Designing a minibinder against a VapC toxin from Rickettsiales

The target, a VapC family toxin of a type II toxin-antitoxin system: MNKVILDASAFLALVNNEAGKDVVEPLLPYSIMSSVNISEVVSELNSKLSLPIEHIQKILCLIPEVYQFDKNLAIQAGLLKKSVTHLGLSLGDRACLALADHLTLPVYTADKAWSKLHTDIIITQIR

The starting design, a helical minibinder of 69 residues: QKEAKYLAARGFLAFIRAREQGKIDPESEPGKEFLKDFDDFIKAFEDGDDELPEIESFKQAAEDFLDAQ

The predicted pose of the binder on its target:
Amino acid sequence: MNKVILDASAFLALVNNEAGKDVVEPLLPYSIMSSVNISEVVSELNSKLSLPIEHIQKILCLIPEVYQFDKNLAIQAGLLKKSVTHLGLSLGDRACLALADHLTLPVYTADKAWSKLHTDIIITQIR
Amino acid sequence: QKEAKYLAARGFLAFIRAREQGKIDPESEPGKEFLKDFDDFIKAFEDGDDELPEIESFKQAAEDFLDAQ
């Protein structure tokens, strides 16, 4: 199995037992996530599930690779804003897409707005 | 070894789901024991130890927590 990229919504669907979790679960050992998306996951788990940091850290151990959001990726994510602002994509979404482009890897997402992107990136909806 | 970590991950997710459903208190003795076993497994796995905890026990324990409702 080749590596895949998960955005925050795809990972959270697994953790929160939401629709699409059965698509994400077998992908988890092959997954890469942007460090920006990790921040979104932590925020969601801390605020909505009131999980202590110790439990959040155990959840993050499930992700085999967290890819650092460096200056080059930040530039790429910034350049994407003009082309995707009409879809309401966040910085985290653009960081995920920039990473997918940088690594030439497919992305899994629960955000249906991504189906409207005009891109060479292979994007799969988990639900 | 990747399969073993994946199975432990499923066990931990079942534990989190049980906590969110009010079926397990993480501060109870069963809850504390599960969390310690998970930490011991992850540490042994990351350290490359030959003696990893049995993964099926994590899965069974998590499922028991969910069914104990």

The site on the target includes hydrophobic side chains from helices (Leu14, Val15, Leu28, Leu49, Ile59, Cys61, Leu62) and loops (Pro29, Leu51), along with polar ones such as Asn17, Glu25, His55 and Lys58. All structures and outcomes here are computed predictions, and none comes from an experiment. Mutations are always in the binder, and each trial is built on, and compared with, the best design so far.

Trial 1. Ala9Val/Leu35Met/Phe38Leu/Asp39Asn alters helices 1 and 2 of the starting design, which has no reliable binding pose and so no contacts to assign. The set is predicted to be deleterious. The binder still finds no definite placement, leaving no structural explanation.

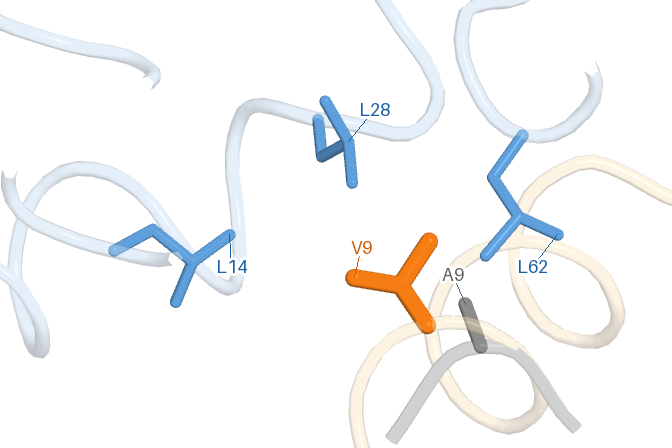
Ala9Val near target Leu14, Leu28 and Leu62, with the old side chain gray, the new one orange and target residues blue. Each close-up shows one of several predicted models, with close polar atoms joined by dashes; only those that persist from model to model count as bonds in the text.

Trial 2. Tyr6Phe/Ala9Pro/Phe12Asp/Glu20Phe changes helix 1 of the same unplaced design. These mutations are also predicted to be deleterious, and the pose remains uncertain. Proline tends to disrupt helices and aspartate removes a hydrophobic surface, but neither can be singled out.

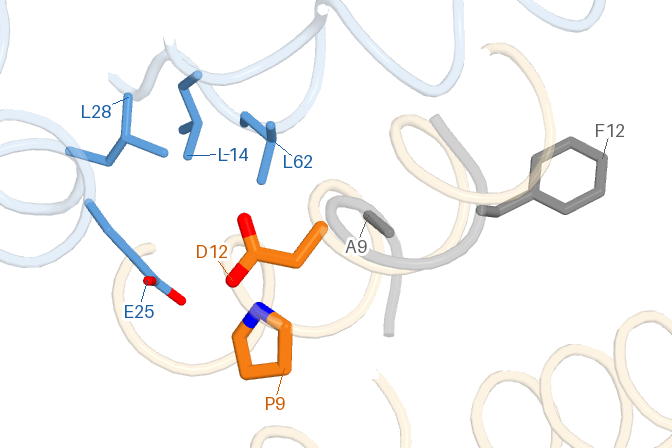
Phe12Asp and Ala9Pro, with the old binder overlaid on the new pose, near target Leu14, Glu25, Leu28 and Leu62.

Trial 3. Lys5Phe/Arg19Tyr/Glu20Arg/Glu46Arg replaces four charged residues, again with no established contacts. The combination is predicted to be strongly beneficial and becomes the best design so far. A defined interface appears: Phe5 lies against target Leu28, Pro29 and Leu62, Tyr19 against target Leu51 and His55, and Arg20 against target Leu49 and Leu51, while Arg46 grazes target Cys61. The aromatic rings and the aliphatic stem of Arg20 plausibly anchor both ends of helix 1 on hydrophobic patches, though the credit belongs to the group.

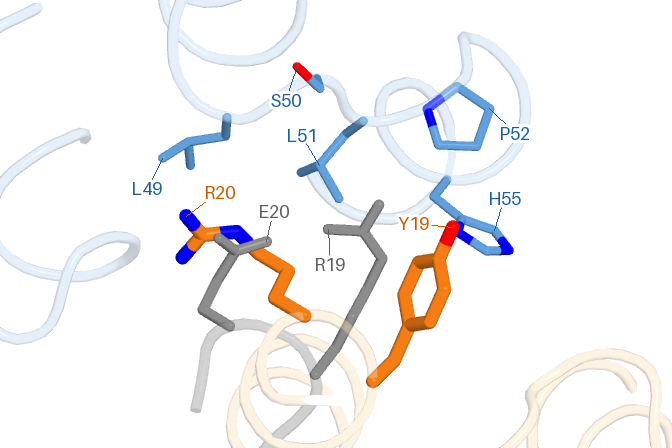
Arg19Tyr and Glu20Arg beside target Leu49, Ser50, Leu51, Pro52 and His55.

Trial 4. Phe38Tyr adds a hydroxyl to a helix 2 ring that rests on target Lys58 and Leu62. The mutation is predicted to be beneficial and is kept. Tyr38 retains both contacts and forms a hydrogen bond to the backbone of target Lys58. The gain probably comes from adding a polar attachment without sacrificing packing.

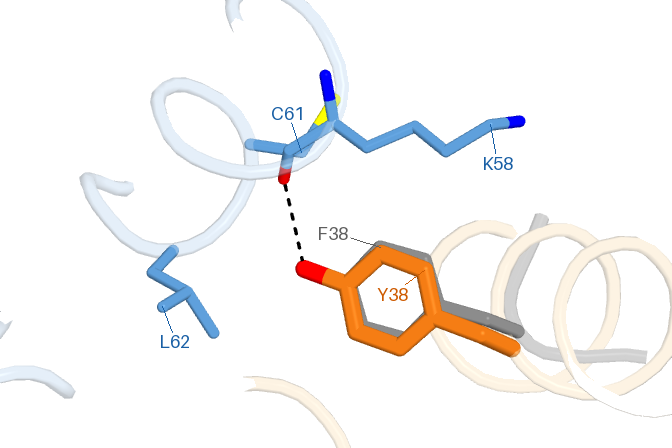
Phe38Tyr beside target Lys58, Cys61 and Leu62.

Trial 5. Ala9Lys lengthens a helix 1 side chain that only brushes target Leu28 and Leu62. It is predicted to be strongly deleterious, and the binder loses its defined pose. A long, charged residue probably cannot be accommodated so close to these leucines. Light contact need not mean there is room to spare.

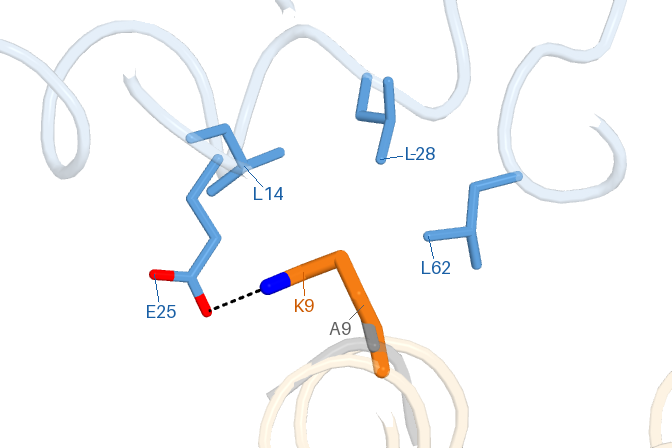
Ala9Lys near target Leu14, Glu25, Leu28 and Leu62.

Trial 6. Ile16Leu substitutes an isomer for the helix 1 residue that contacts target Leu51. The swap is predicted to be strongly deleterious. Leu16 meets target His55 and Ile59 and leaves Leu51. Since size and hydrophobicity hardly change, the fit seems to depend on the particular shape of isoleucine.

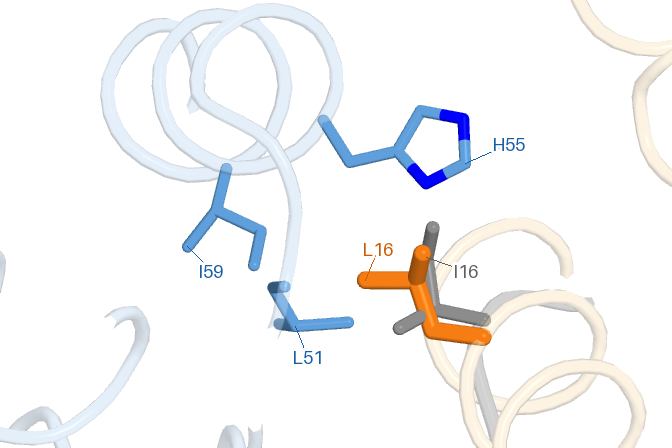
Ile16Leu among target Leu51, His55 and Ile59.

Trial 7. Leu13Met changes a helix 1 residue nestled against target Leu14, Val15 and Leu62. This mutation, too, is predicted to be strongly deleterious. Met13 keeps only the contact with target Val15, suggesting that branched leucine fills this hydrophobic patch in a way that a slender, flexible chain does not.

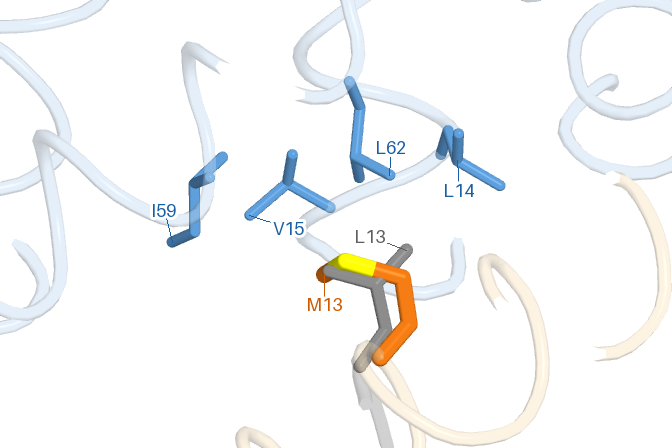
Leu13Met among target Leu14, Val15, Ile59 and Leu62.

Trial 8. Ile24Val shortens a residue in the loop after helix 1 that has no persistent contact with the target. The change is predicted to be beneficial and is carried forward. Val24 makes no lasting contact either, so the gain may be indirect, perhaps arising from how the loop settles.

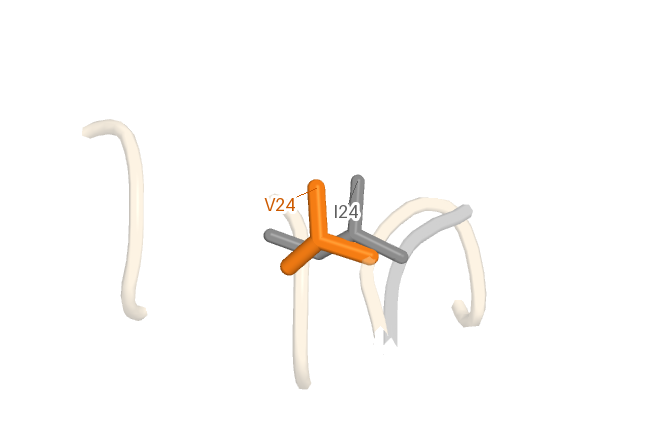
Ile24Val, with no target residue close enough to show.

Trial 9. Tyr19Asp puts a short, acidic side chain in place of the ring lying on target Leu51 and His55. The effect is predicted to be strongly deleterious. Asp19 only skims target His55, and the binder's Ile16 also loses touch with target Leu51. The ring therefore appears to support neighboring packing as well as supplying its own.

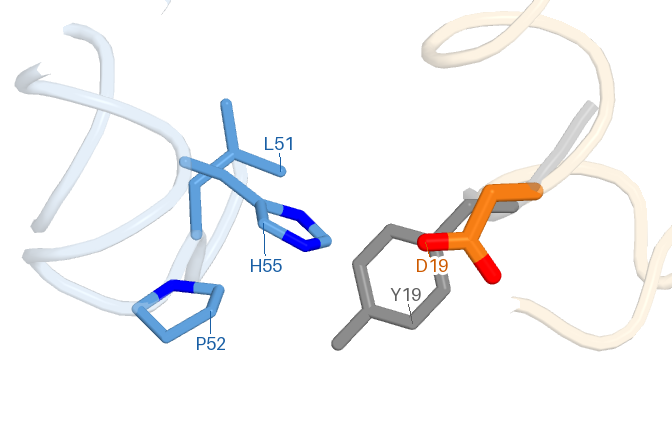
Tyr19Asp beside target Leu51, Pro52 and His55.

Trial 10. Leu13Ser/Ile16Val/Tyr38Phe/Asp39Glu alters four interface residues. Leu13 contacts target Leu14, Val15 and Leu62, and Ile16 now touches target Leu51 and His55. Tyr38 has its hydrogen bond and packing at target Lys58 and Leu62, while Asp39 forms a salt bridge with that lysine. Together the mutations are predicted to be strongly deleterious, and no reliable pose survives. Shrinking two hydrophobic residues while removing the hydroxyl is a likely cause, but the individual effects cannot be separated.

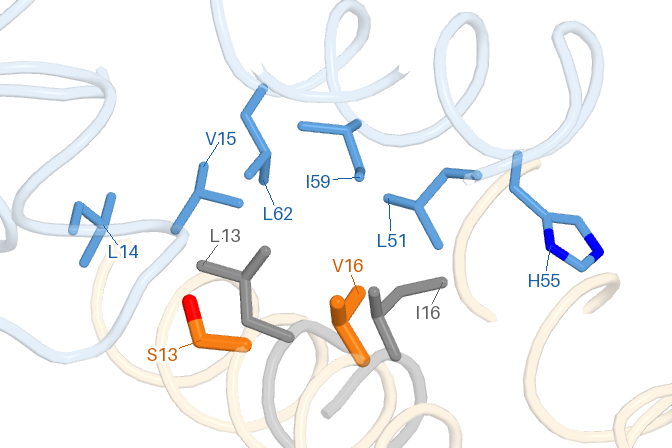
Leu13Ser and Ile16Val near target Leu14, Val15, Leu51, His55, Ile59 and Leu62.

Trial 11. Lys2Gly/Tyr6Ser/Ala9Gly trims the start of helix 1. Lys2 lies against target Pro29 and Tyr30, Tyr6 contacts target Pro26 and Pro29 and hydrogen bonds to the Pro26 backbone, and Ala9 brushes target Leu28 and Leu62. The trio is predicted to be beneficial and is adopted. Ser6 now touches target Glu25 and hydrogen bonds to its backbone, while Gly2 just reaches target Pro29 and Tyr30, and Gly9 grazes target Leu62. The binder's Arg46 loses hydrogen bonds it had acquired to the backbone of target Cys61 and Ile63. Less bulk may let helix 1 seat more comfortably, although no one mutation can be credited.

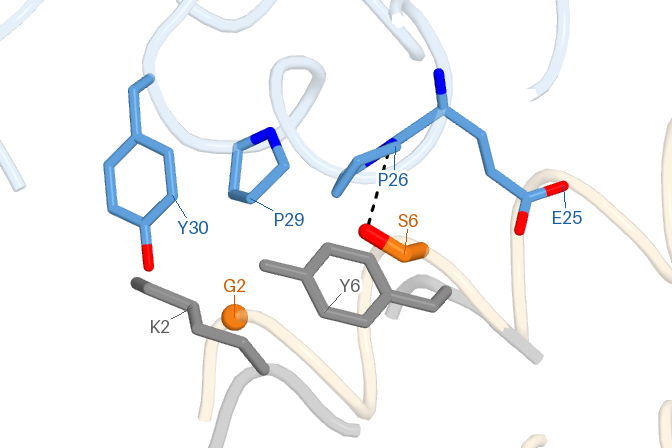
Tyr6Ser and Lys2Gly beside target Glu25, Pro26, Pro29 and Tyr30.

Trial 12. Leu7Gly/Gly11Ile/Lys32Gln changes three residues in helices 1 and 2, none in regular contact with the target. The set is predicted to be deleterious. The new residues also stay off the target, although binder Phe5 gains contact with target Pro64, binder Ile16 reaches target Ile59, and binder Arg46 regains its bond to the target Cys61 backbone. These gains do not explain the decline, which may reflect disturbed packing within the binder.

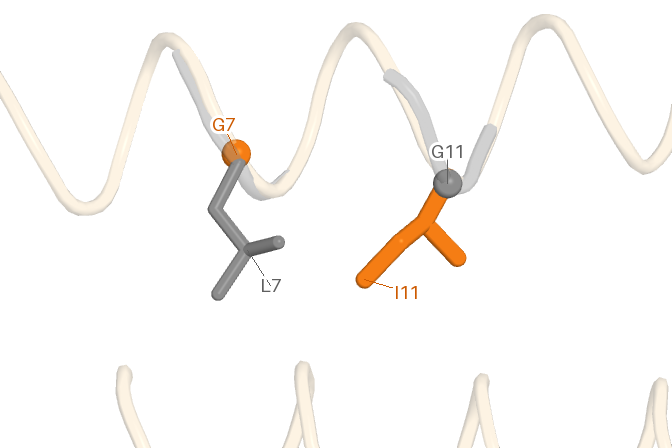
Leu7Gly and Gly11Ile, with no target residue within drawing range.

Trial 13. Glu27Gln/Phe41Val/Ala62Phe affects the loop, helix 2 and helix 3, again at positions without stable target contacts. The result is predicted to be deleterious. The replacements remain off the interface, but contacts shift elsewhere. Binder Phe5 and Tyr19 reach target Pro64 and Pro52, respectively, and binder Arg20 hydrogen bonds to the target Leu49 backbone. Meanwhile, binder Pro26 leaves target His55 and binder Ile42 leaves target Cys61. The size changes at positions 41 and 62 may rearrange the helices.

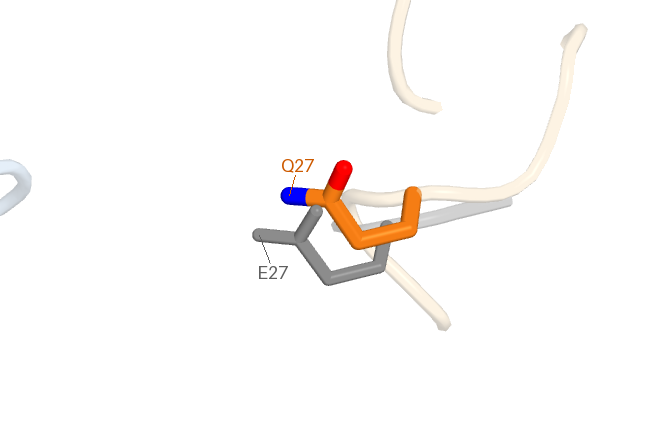
Glu27Gln, with no target residue near enough to draw.

Trial 14. Phe65Val shrinks a helix 3 residue that has no sustained contact with the target. This mutation is predicted to be strongly deleterious. Val65 has none either, yet binder Phe5 gains target Pro64 and binder Arg46 recovers both backbone hydrogen bonds. The contacts do not account for the loss; one possibility is that the ring helps hold the binder's fold together.

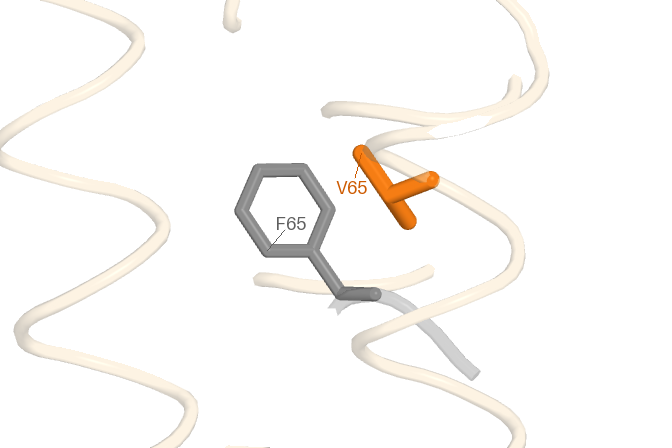
Phe65Val, with the old binder overlaid on the new pose and no target residue in range.

Trial 15. Lys36Ser removes a positive charge from helix 2, at a position that does not consistently touch the target. It is predicted to be neutral and is not kept. Ser36 also stays clear of the target, so the lysine seems to contribute little.

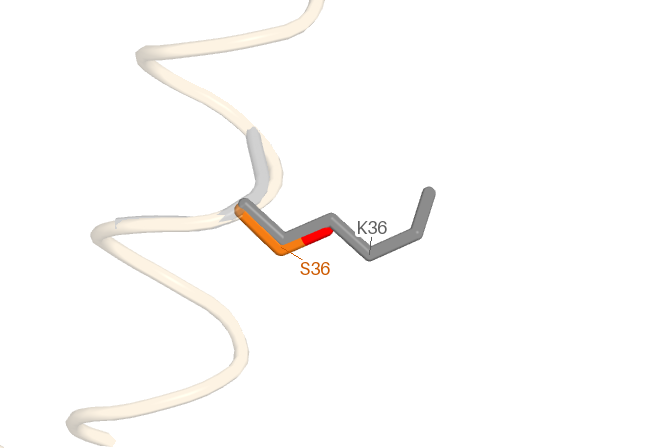
Lys36Ser, with no target residue close enough to appear.

Trial 16. Asp47Asn removes a negative charge from another helix 2 position lacking steady target contact. The change is likewise predicted to be neutral, and the best design so far stands. Asn47 gains no contact, consistent with this charge mattering little.

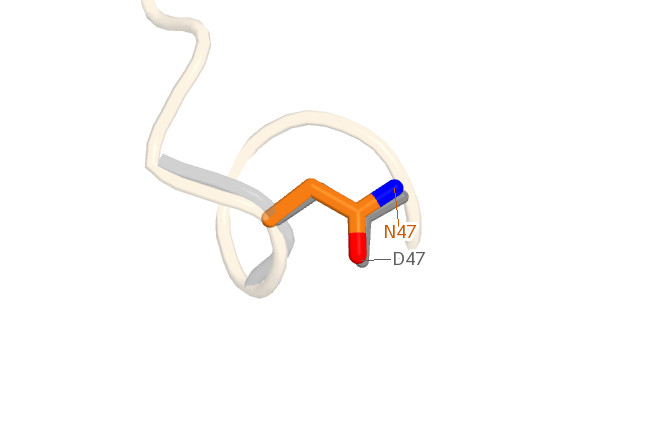
Asp47Asn, with no target residue near enough to show.

The overall best design comes from trial 11 and carries Lys2Gly/Lys5Phe/Tyr6Ser/Ala9Gly/Arg19Tyr/Glu20Arg/Ile24Val/Phe38Tyr/Glu46Arg. It is predicted to be a large improvement on the start, with a confidently modelled interface.

Its sequence: QGEAFSLAGRGFLAFIRAYRQGKVDPESEPGKEFLKDYDDFIKAFRDGDDELPEIESFKQAAEDFLDAQ

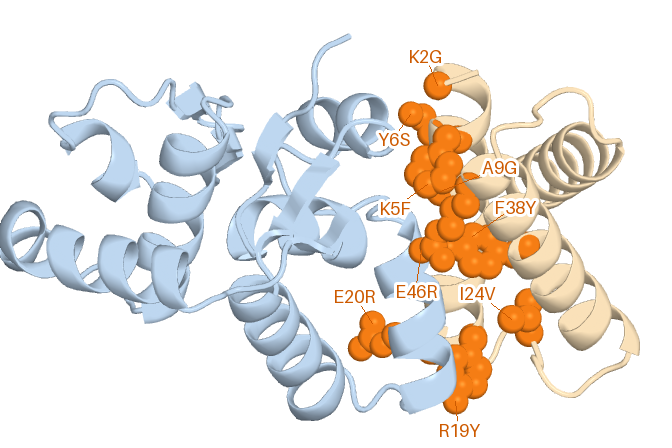
The whole final complex, with the target pale blue, the binder pale orange and side chains that differ from the start as orange spheres.

For this target, the predictions favor a closely fitted hydrophobic face on the binder's helix 1. Phe5 covers target Leu28, Pro29 and Leu62; Phe12 meets target Lys58 and Ile59; Leu13 fits target Leu14, Val15 and Leu62; and Ile16 sits on target Leu51 and His55. Tyr19 adds a ring against target His55, and Arg20 lies along target Leu49 and Leu51. Small residues at binder positions 2, 6 and 9 are favored as a group, as is valine at 24.

Polar contacts border this face, most of them not tested individually. Binder Ser6 bonds to the backbone of target Glu25, binder Arg10 pairs with its carboxylate, and binder Arg17 bonds to the backbone of target Val15. Helix 2 gathers around target Lys58, with packing from Leu35, a salt bridge from Asp39 and a backbone hydrogen bond from Tyr38, where tyrosine is preferred to phenylalanine.

The predictions argue against a long, charged residue at binder position 9, aspartate at 19, and even the conservative swaps Leu13Met and Ile16Leu. They also favor keeping Phe65, although it lies off the interface, and give no reason to choose a design merely because it makes more contacts.